# Substitutions in a minibinder against UPF0102 protein HY568_06310

The target, the bacterial UPF0102 protein HY568_06310: MWRERAARCGERIAEEFLTLRGCDIVDRNVRVGRGEIDLVARDQGQVVFVEVKFRTAGGRGTALDAVTFRKREDVGRAAAGYLARRGLCDRPVRFDVIGITWRADGSELLVQHVPNAYAGGRSQFF

The 83-residue starting binder: STFRIRVDDGEVEDGELSDAFMKHLLKVLKEFIQELKEDKKKKKKKKKKKKKKKKKKKDEEEEDEIFRQLKRFYRRLKRMIRR

Predicted structure:
């Protein structure tokens, strides 16, 4: 329950952040095969696949510390399937990460947006 | 890019876009806090039906502390925005 509530809270923060920066949110919680995509957005014709991390942290760590190598592969496959099913394979694509870190002492909320976080994002597709 | 909100010293990046974001953040946090209150109420009812190990009791104490700090952050953020 805490984990589900926190994940949804993080996604809502990320949606608003992206919307205020000019993106349209077009899909949420997309599952294709083993992969899951938290948000799909459109940024001026570019399809943006977004991973959202929401963490409480007691130290100097951030939500971005949790990104793993194998999850990137699963996300890439899910993105490819998403694009194929919607006939969007010729659209420009990028992968973003939004890390939302809340300090456990209640002092700070940190939102980190890493556009094109999988630089050479094709690495998800090899 | 990084967007940081420190309620102890009122530091916010991004000027006027930050104001719009901050208002929506308050709404999101208020709803999150309300959801956690309802979940805590449900857990209290279920707890009558079963006994749990010390580990589960410790986890509840940590969740309670996090919840108190979340409410503190929310109240301080609301004051900082002056709405």
């Amino acid at each position: 329950m805490w984990r589900e509530r926190a994940a949804r809270c993080g996604e809502r923060i990320a949606e608003e952040f992206l919307t205020l920066r000019g993106c349209d949110i077009v899909d949420r919680n997309v599952r294709v095969g083993r992969g899951e995509i938290d948000l799909v957005a459109r940024d001026q014709g570019q399809v943006v696949f977004v991973e959202v991390k929401f963490r409480t942290a007691g130290g100097r760590g951030t939500a971005l510390d949790a990104v793993t190598f194998r999850k990137r592969e699963d996300v890439g496959r899910a993105a490819a399937g998403y694009l194929a099913r919607r006939g969007l394979c010729d659209r420009p694509v990028r992968f973003d990460v939004i890390g939302i870190t809340w300090r456990a002492d209640g002092s700070e909320l940190l939102v980190q947006h890493v556009p094109n976080a999988y630089a050479g994002g094709r690495s998800q597709f090899f | 890019s990084t967007f940081r909100i420190r309620v102890d010293d009122g530091e916010v990046e991004d000027g006027e876009l930050s104001d719009a974001f901050m208002k929506h953040l308050l709404k999101v946090l208020k709803e999150f806090i309300q959801e956690l209150k309802e979940d805590k109420k449900k857990k209290k009812k279920k707890k009558k039906k079963k006994k749990k190990k010390k580990k589960k009791k410790k986890d509840e104490e940590e969740e309670d502390e996090i919840f108190r700090q979340l409410k503190r952050f929310y109240r301080r953020l609301k004051r900082m925005i002056r709405r």

The site comprised the target's N-terminal helical region, from Trp2 to Arg21, the strand residues Phe54 and Thr56, and a strand–loop–strand segment from Trp102 to Pro115. The binder met it with one strand and two helices. All structures and binding effects here were model predictions, and experiments might show otherwise.

## Round 1: Phe73Leu

Phe73, in the binder's second helix, lay against target Trp102 and Gly106 through Leu109. With Phe73Leu, the binder was predicted to outperform the starting design. Leucine kept only Trp102 and Leu109, while the binder's first helix reached target Phe54 and its N-terminus lost backbone bonds. The smaller side chain may have let the helices settle differently. Phe73Leu was carried forward.

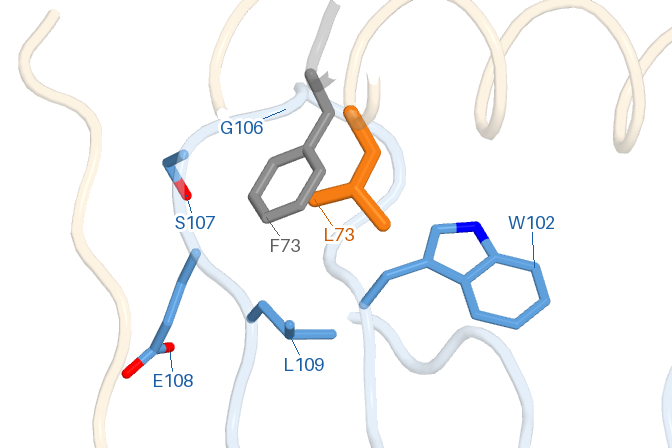
Phe73Leu beside target Trp102 and Gly106 through Leu109, with the old side chain gray, the new one orange and target residues blue. Throughout, dashed lines are the polar contacts of just the one model drawn; the text counts only contacts that most of the models share.

## Round 2: Leu70Trp

Binder Leu70, in the same helix, also rested on target Trp102. Leu70Trp was likely a major setback for predicted binding. No reliable complex emerged, perhaps because a second indole could not fit beside Trp102.

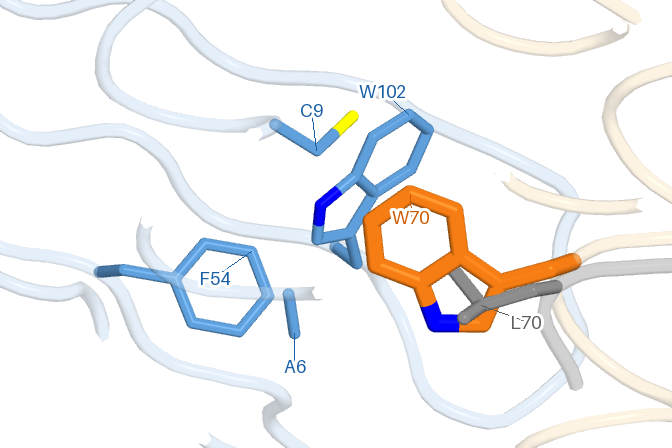
Leu70Trp with target Ala6, Cys9, Phe54 and Trp102.

## Round 3: Arg6Tyr + Asp9Tyr + Leu29Ile + Phe32Pro

On the binder's strand, Arg6 and Asp9 formed salt bridges with target Glu108 and Arg21, respectively. In its first helix, Leu29 grazed target Cys9 and Phe54, and Phe32 covered both, along with Arg5 and Ala6. The predicted effect on affinity was strongly detrimental. The binder could not be placed reliably. Lost charges and a helix-breaking proline were plausible causes, but could not be separated.

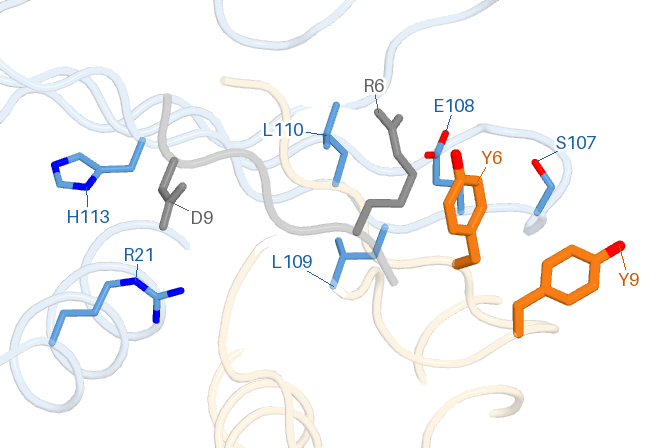
Arg6Tyr and Asp9Tyr laid onto the earlier pose, near target Arg21, Ser107 through Leu110 and His113.

## Round 4: Val28Ala

Val28, in the binder's first helix, touched target Cys9, Arg12 and Ile13. When Val28Ala was introduced, the modelled complex was about as tight as the best design so far. Alanine reached only Arg12, suggesting that the other contacts were dispensable or offset by backbone bonds regained at the binder's N-terminus. Valine stayed.

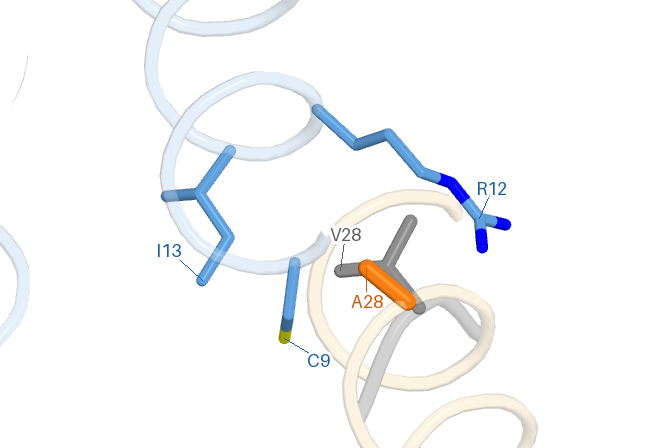
Val28Ala with target Cys9, Arg12 and Ile13.

## Round 5: Arg76Leu

Arg76, in the binder's second helix, hydrogen-bonded to the backbone of target Gly106. For predicted binding, Arg76Leu was highly detrimental. Leucine made no lasting contact, and its inability to donate a side-chain hydrogen bond probably left this loop untethered.

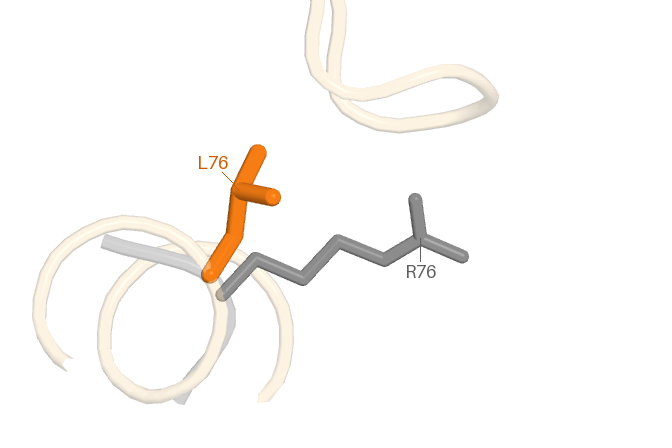
Arg76Leu, with the old binder laid onto the new pose and no target residue close enough to draw.

## Round 6: His24Gln

His24, in the binder's first helix, touched target Glu16 and hydrogen-bonded to the backbone of Arg12. The His24Gln binder was predicted to perform like the best design so far. Glutamine kept the Glu16 contact without the hydrogen bond, which therefore seemed inessential. The substitution was not adopted.

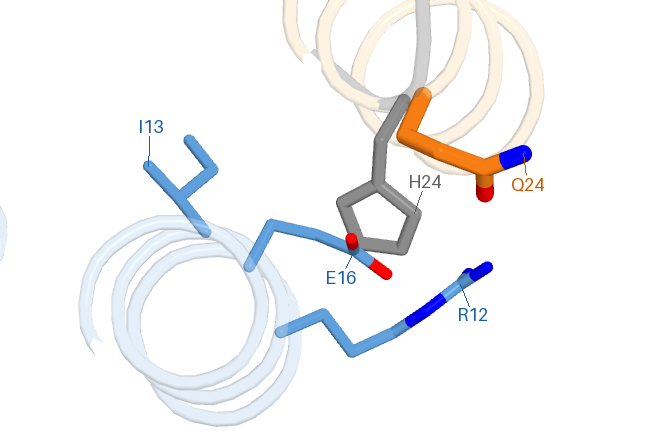
His24Gln with target Arg12, Ile13 and Glu16.

## Round 7: Asp8Ile + Val28Gln + Glu62Gln + Leu70Met

Binder Asp8 lay on the strand against target Gln112, and Val28 touched target Cys9, Arg12 and Ile13. In the second helix, Glu62 met target Trp2 and paired with Arg3, while Leu70 met Trp102. Together, the substitutions were likely a severe setback for modelled binding. No dependable pose was found, and this round alone could not assign blame.

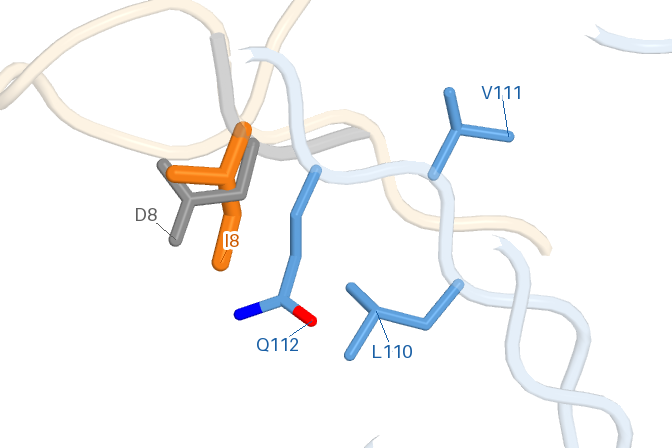
Asp8Ile, one of the four substitutions, with target Leu110, Val111 and Gln112.

## Round 8: Val28Gln

Binder Val28, facing target Cys9, Arg12 and Ile13, was next changed alone. Essentially no effect on affinity was expected from Val28Gln. Glutamine retained Arg12 and Ile13, so this position appeared to tolerate both small and polar side chains. Valine again stayed.

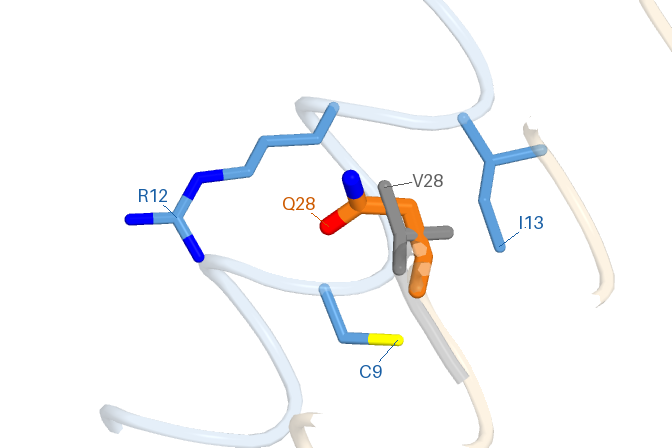
Val28Gln with target Cys9, Arg12 and Ile13.

## Round 9: Phe32Tyr + Glu62Asp + Glu63Met + Leu70Tyr

Binder Phe32 sat among target Arg5, Ala6, Cys9 and Phe54. Glu62 and Glu63 flanked target Trp2, the former also pairing with Arg3, and Leu70 touched Trp102. With these four substitutions, the predicted complex was far weaker. Its geometry was uncertain. Crowding at position 70 would agree with round 2, although any of the changes could have contributed.

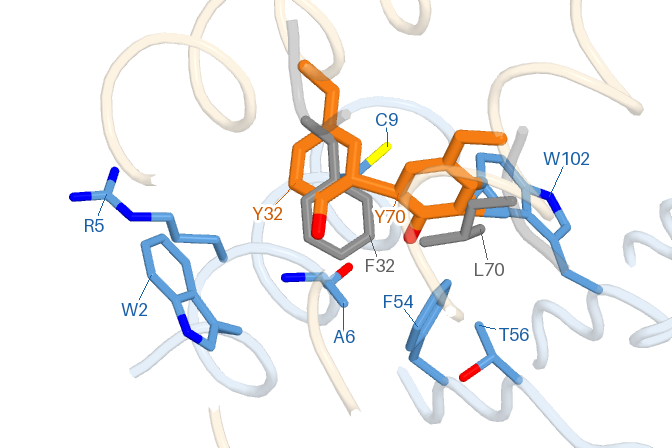
Phe32Tyr and Leu70Tyr with target Trp2, Arg5, Ala6, Cys9, Phe54, Thr56 and Trp102.

## Round 10: Asp8Ile

Binder Asp8 touched target Gln112 and made backbone hydrogen bonds with Val111 and His113. For predicted binding, Asp8Ile alone was beneficial. Isoleucine preserved these interactions and added target Leu110. Binder Asp9 and Gly10 gained hydrogen bonds to target His113, and Asp14 a salt bridge to Arg21. A β-branched, hydrophobic residue probably both favored the strand and covered Leu110.

Asp8Ile was carried forward. The loss in round 7 now pointed toward Glu62Gln, Leu70Met or an effect of the combination.

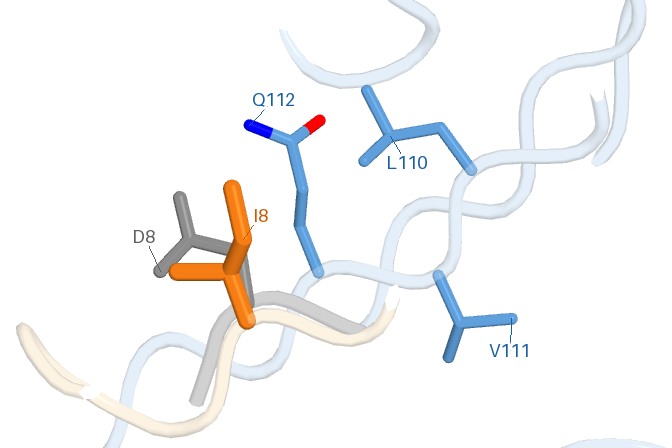
Asp8Ile with target Leu110, Val111 and Gln112.

## Round 11: Gln69Glu

Gln69, in the binder's second helix, hydrogen-bonded to target Thr56 and Trp102 and touched Ala104. The Gln69Glu binder was predicted to fall far short of the best design so far. Glutamate lost both hydrogen bonds and lay against Ala104 and Asp105. Replacing an amide donor with a negative charge beside the target's aspartate was the probable cause.

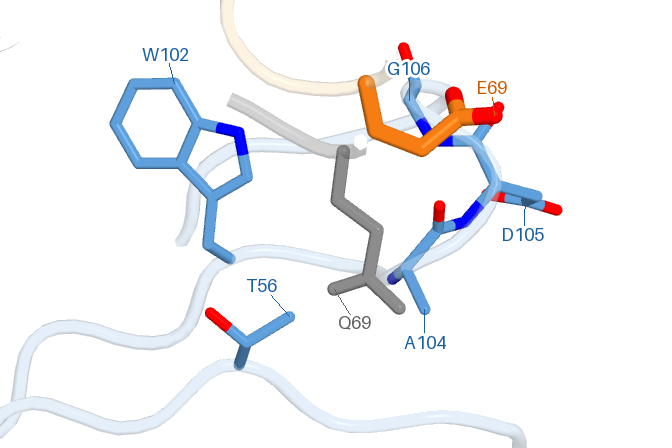
Gln69Glu with target Thr56, Trp102 and Ala104 through Gly106.

## Round 12: Phe32Leu

The ring of binder Phe32 spanned target Arg5, Ala6, Cys9 and Phe54. Phe32Leu was likely a large setback for computed affinity. No credible pose remained, suggesting that hydrophobicity alone was insufficient and that this surface needed the broad, flat ring.

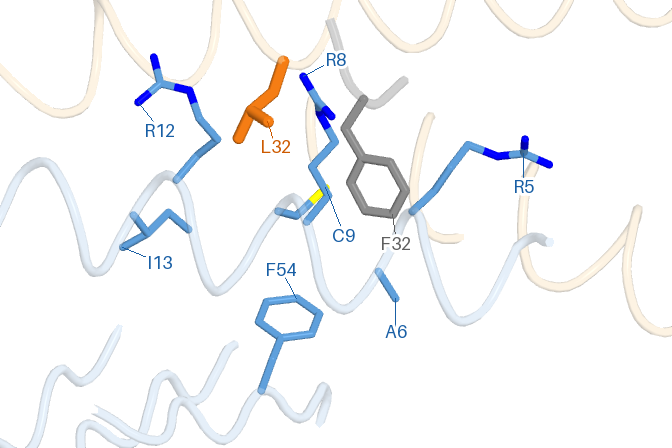
Phe32Leu with target Arg5, Ala6, Arg8, Cys9, Arg12, Ile13 and Phe54.

## Round 13: Arg76Tyr

Binder Arg76 still reached the backbone of target Gly106. The expected effect of Arg76Tyr on affinity was sharply detrimental. Like leucine, tyrosine made no persistent contact. Its rigid ring presumably could not bring the hydroxyl into position to replace the hydrogen bond.

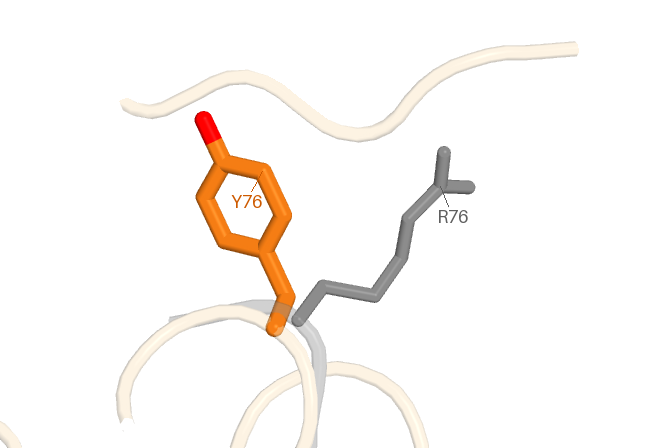
Arg76Tyr, with the old binder laid onto the new pose and no target residue near enough to show.

## Round 14: Arg76Asn

Asparagine was then tried in place of the same arginine, the binder's link to target Gly106. With Arg76Asn, the modelled complex was no different in strength to speak of. Asparagine preserved the hydrogen bond to the Gly106 backbone. The three variants together implied that this bond mattered more than charge or length. Arginine was retained.

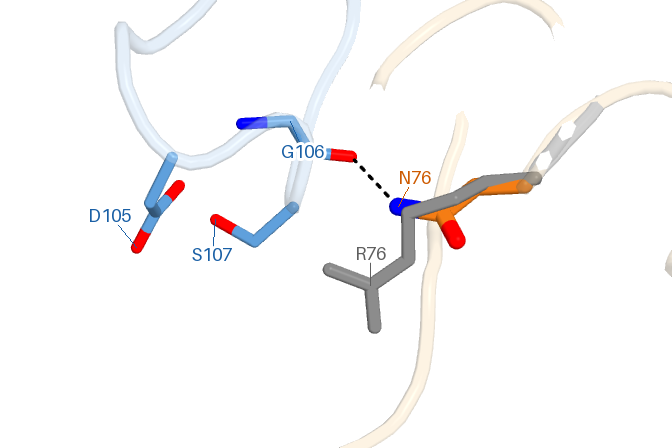
Arg76Asn with target Asp105, Gly106 and Ser107.

## Round 15: Arg6Val

Binder Arg6 formed a salt bridge with target Glu108 and backbone hydrogen bonds with Leu109 and Val111. For predicted binding, Arg6Val was very detrimental. The binder had no well-defined placement. Although valine suits strands, the charge pair may have been needed to hold this one in register.

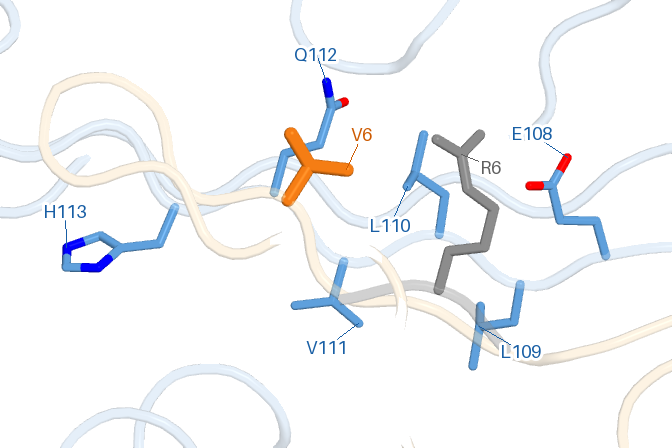
Arg6Val laid onto the earlier pose, beside target Glu108 through His113.

## Round 16: Arg6Val + Val7Arg + Ala20Arg + Asp39Trp

On the binder's strand, Arg6 paired with target Glu108 and Val7 touched Phe17. In the first helix, Ala20 brushed target Glu16 and Leu20, and Asp39 paired with Arg5. The combined variant was predicted to underperform the best design so far by a wide margin.

Binder Arg7 took over target Glu108, Arg20 paired with Glu16, and Trp39 met Trp2. However, Val6 kept only its backbone bond to Val111, and binder Arg4 lost its bonds to target Ser107 and Leu109. The new salt bridges apparently could not offset the disturbed strand pairing, though no substitution could be singled out.

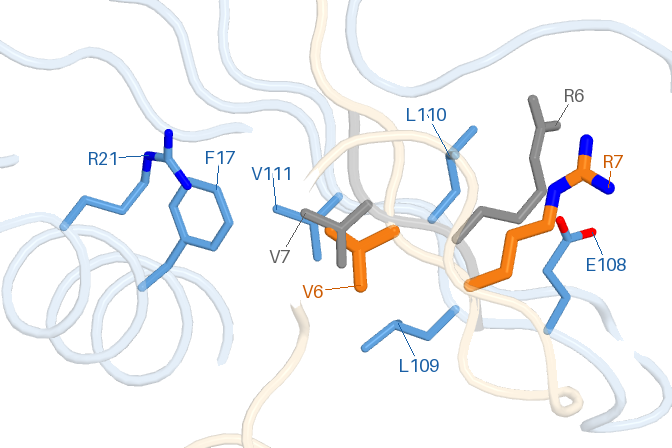
Arg6Val and Val7Arg with target Phe17, Arg21 and Glu108 through Val111.

## Round 17: His24Phe + Glu60Ala + Ile66Val + Leu73Ile

Binder His24 contacted target Arg12 and Glu16. In the second helix, Glu60 had no regular partner, Ile66 touched target Trp2 and Trp102, and Leu73 touched Trp102 and Leu109. The set was likely an improvement in predicted binding.

Phe24 lay along Arg12 and Glu16, Ala60 remained out of contact, Val66 kept both tryptophans, and Ile73 exchanged Leu109 for Gly106. Binder Leu70 also reached target Phe54, and Asp59 hydrogen-bonded to Trp2. The second helix may have seated more closely, but the credit belonged to the whole set, which was carried forward.

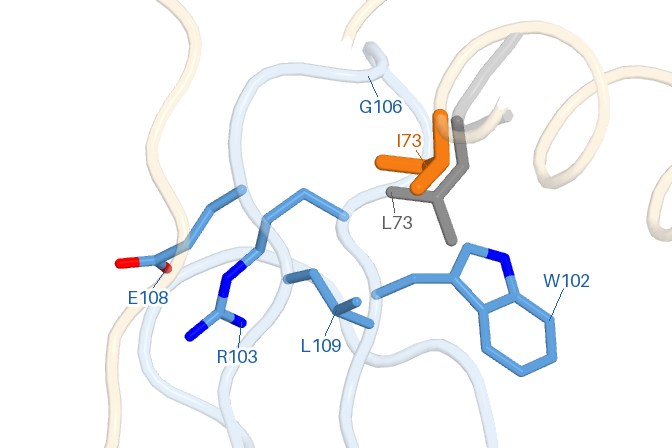
Leu73Ile with target Trp102, Arg103, Gly106, Glu108 and Leu109.

## The resulting design

The best design overall carried Asp8Ile + His24Phe + Glu60Ala + Ile66Val + Phe73Ile. It was predicted to bind far better than the starting design, with a confidently modelled interface.

Its sequence: STFRIRVIDGEVEDGELSDAFMKFLLKVLKEFIQELKEDKKKKKKKKKKKKKKKKKKKDAEEEDEVFRQLKRIYRRLKRMIRR

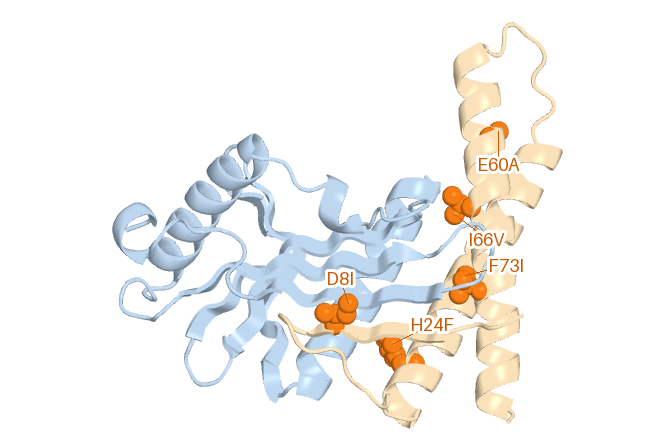
The final complex, with the target pale blue, the binder pale orange and side chains that differ from the start as orange spheres.

## What the target wants from a binder

The predictions favored a binder strand paired with target Ser107 through His113, carrying arginine at position 6 opposite Glu108 and a branched hydrophobic residue at 8 over Leu110. In the first helix they favored phenylalanine at 32, against target Ala6 and Cys9, whereas positions 24 and 28 were permissive. Binder Phe21 and Leu25 covered the hydrophobic surface around target Ile13, but were never varied.

In the second helix, the predictions favored medium-sized aliphatic side chains at 66, 70 and 73 around target Trp102, a neutral amide at 69, and arginine or asparagine at 76 to bond with the Gly106 backbone. They disfavored bulky rings at 70, a negative charge at 69, leucine in place of the ring at 32, and replacements that broke the Glu108 salt bridge at 6 or the hydrogen bond at 76.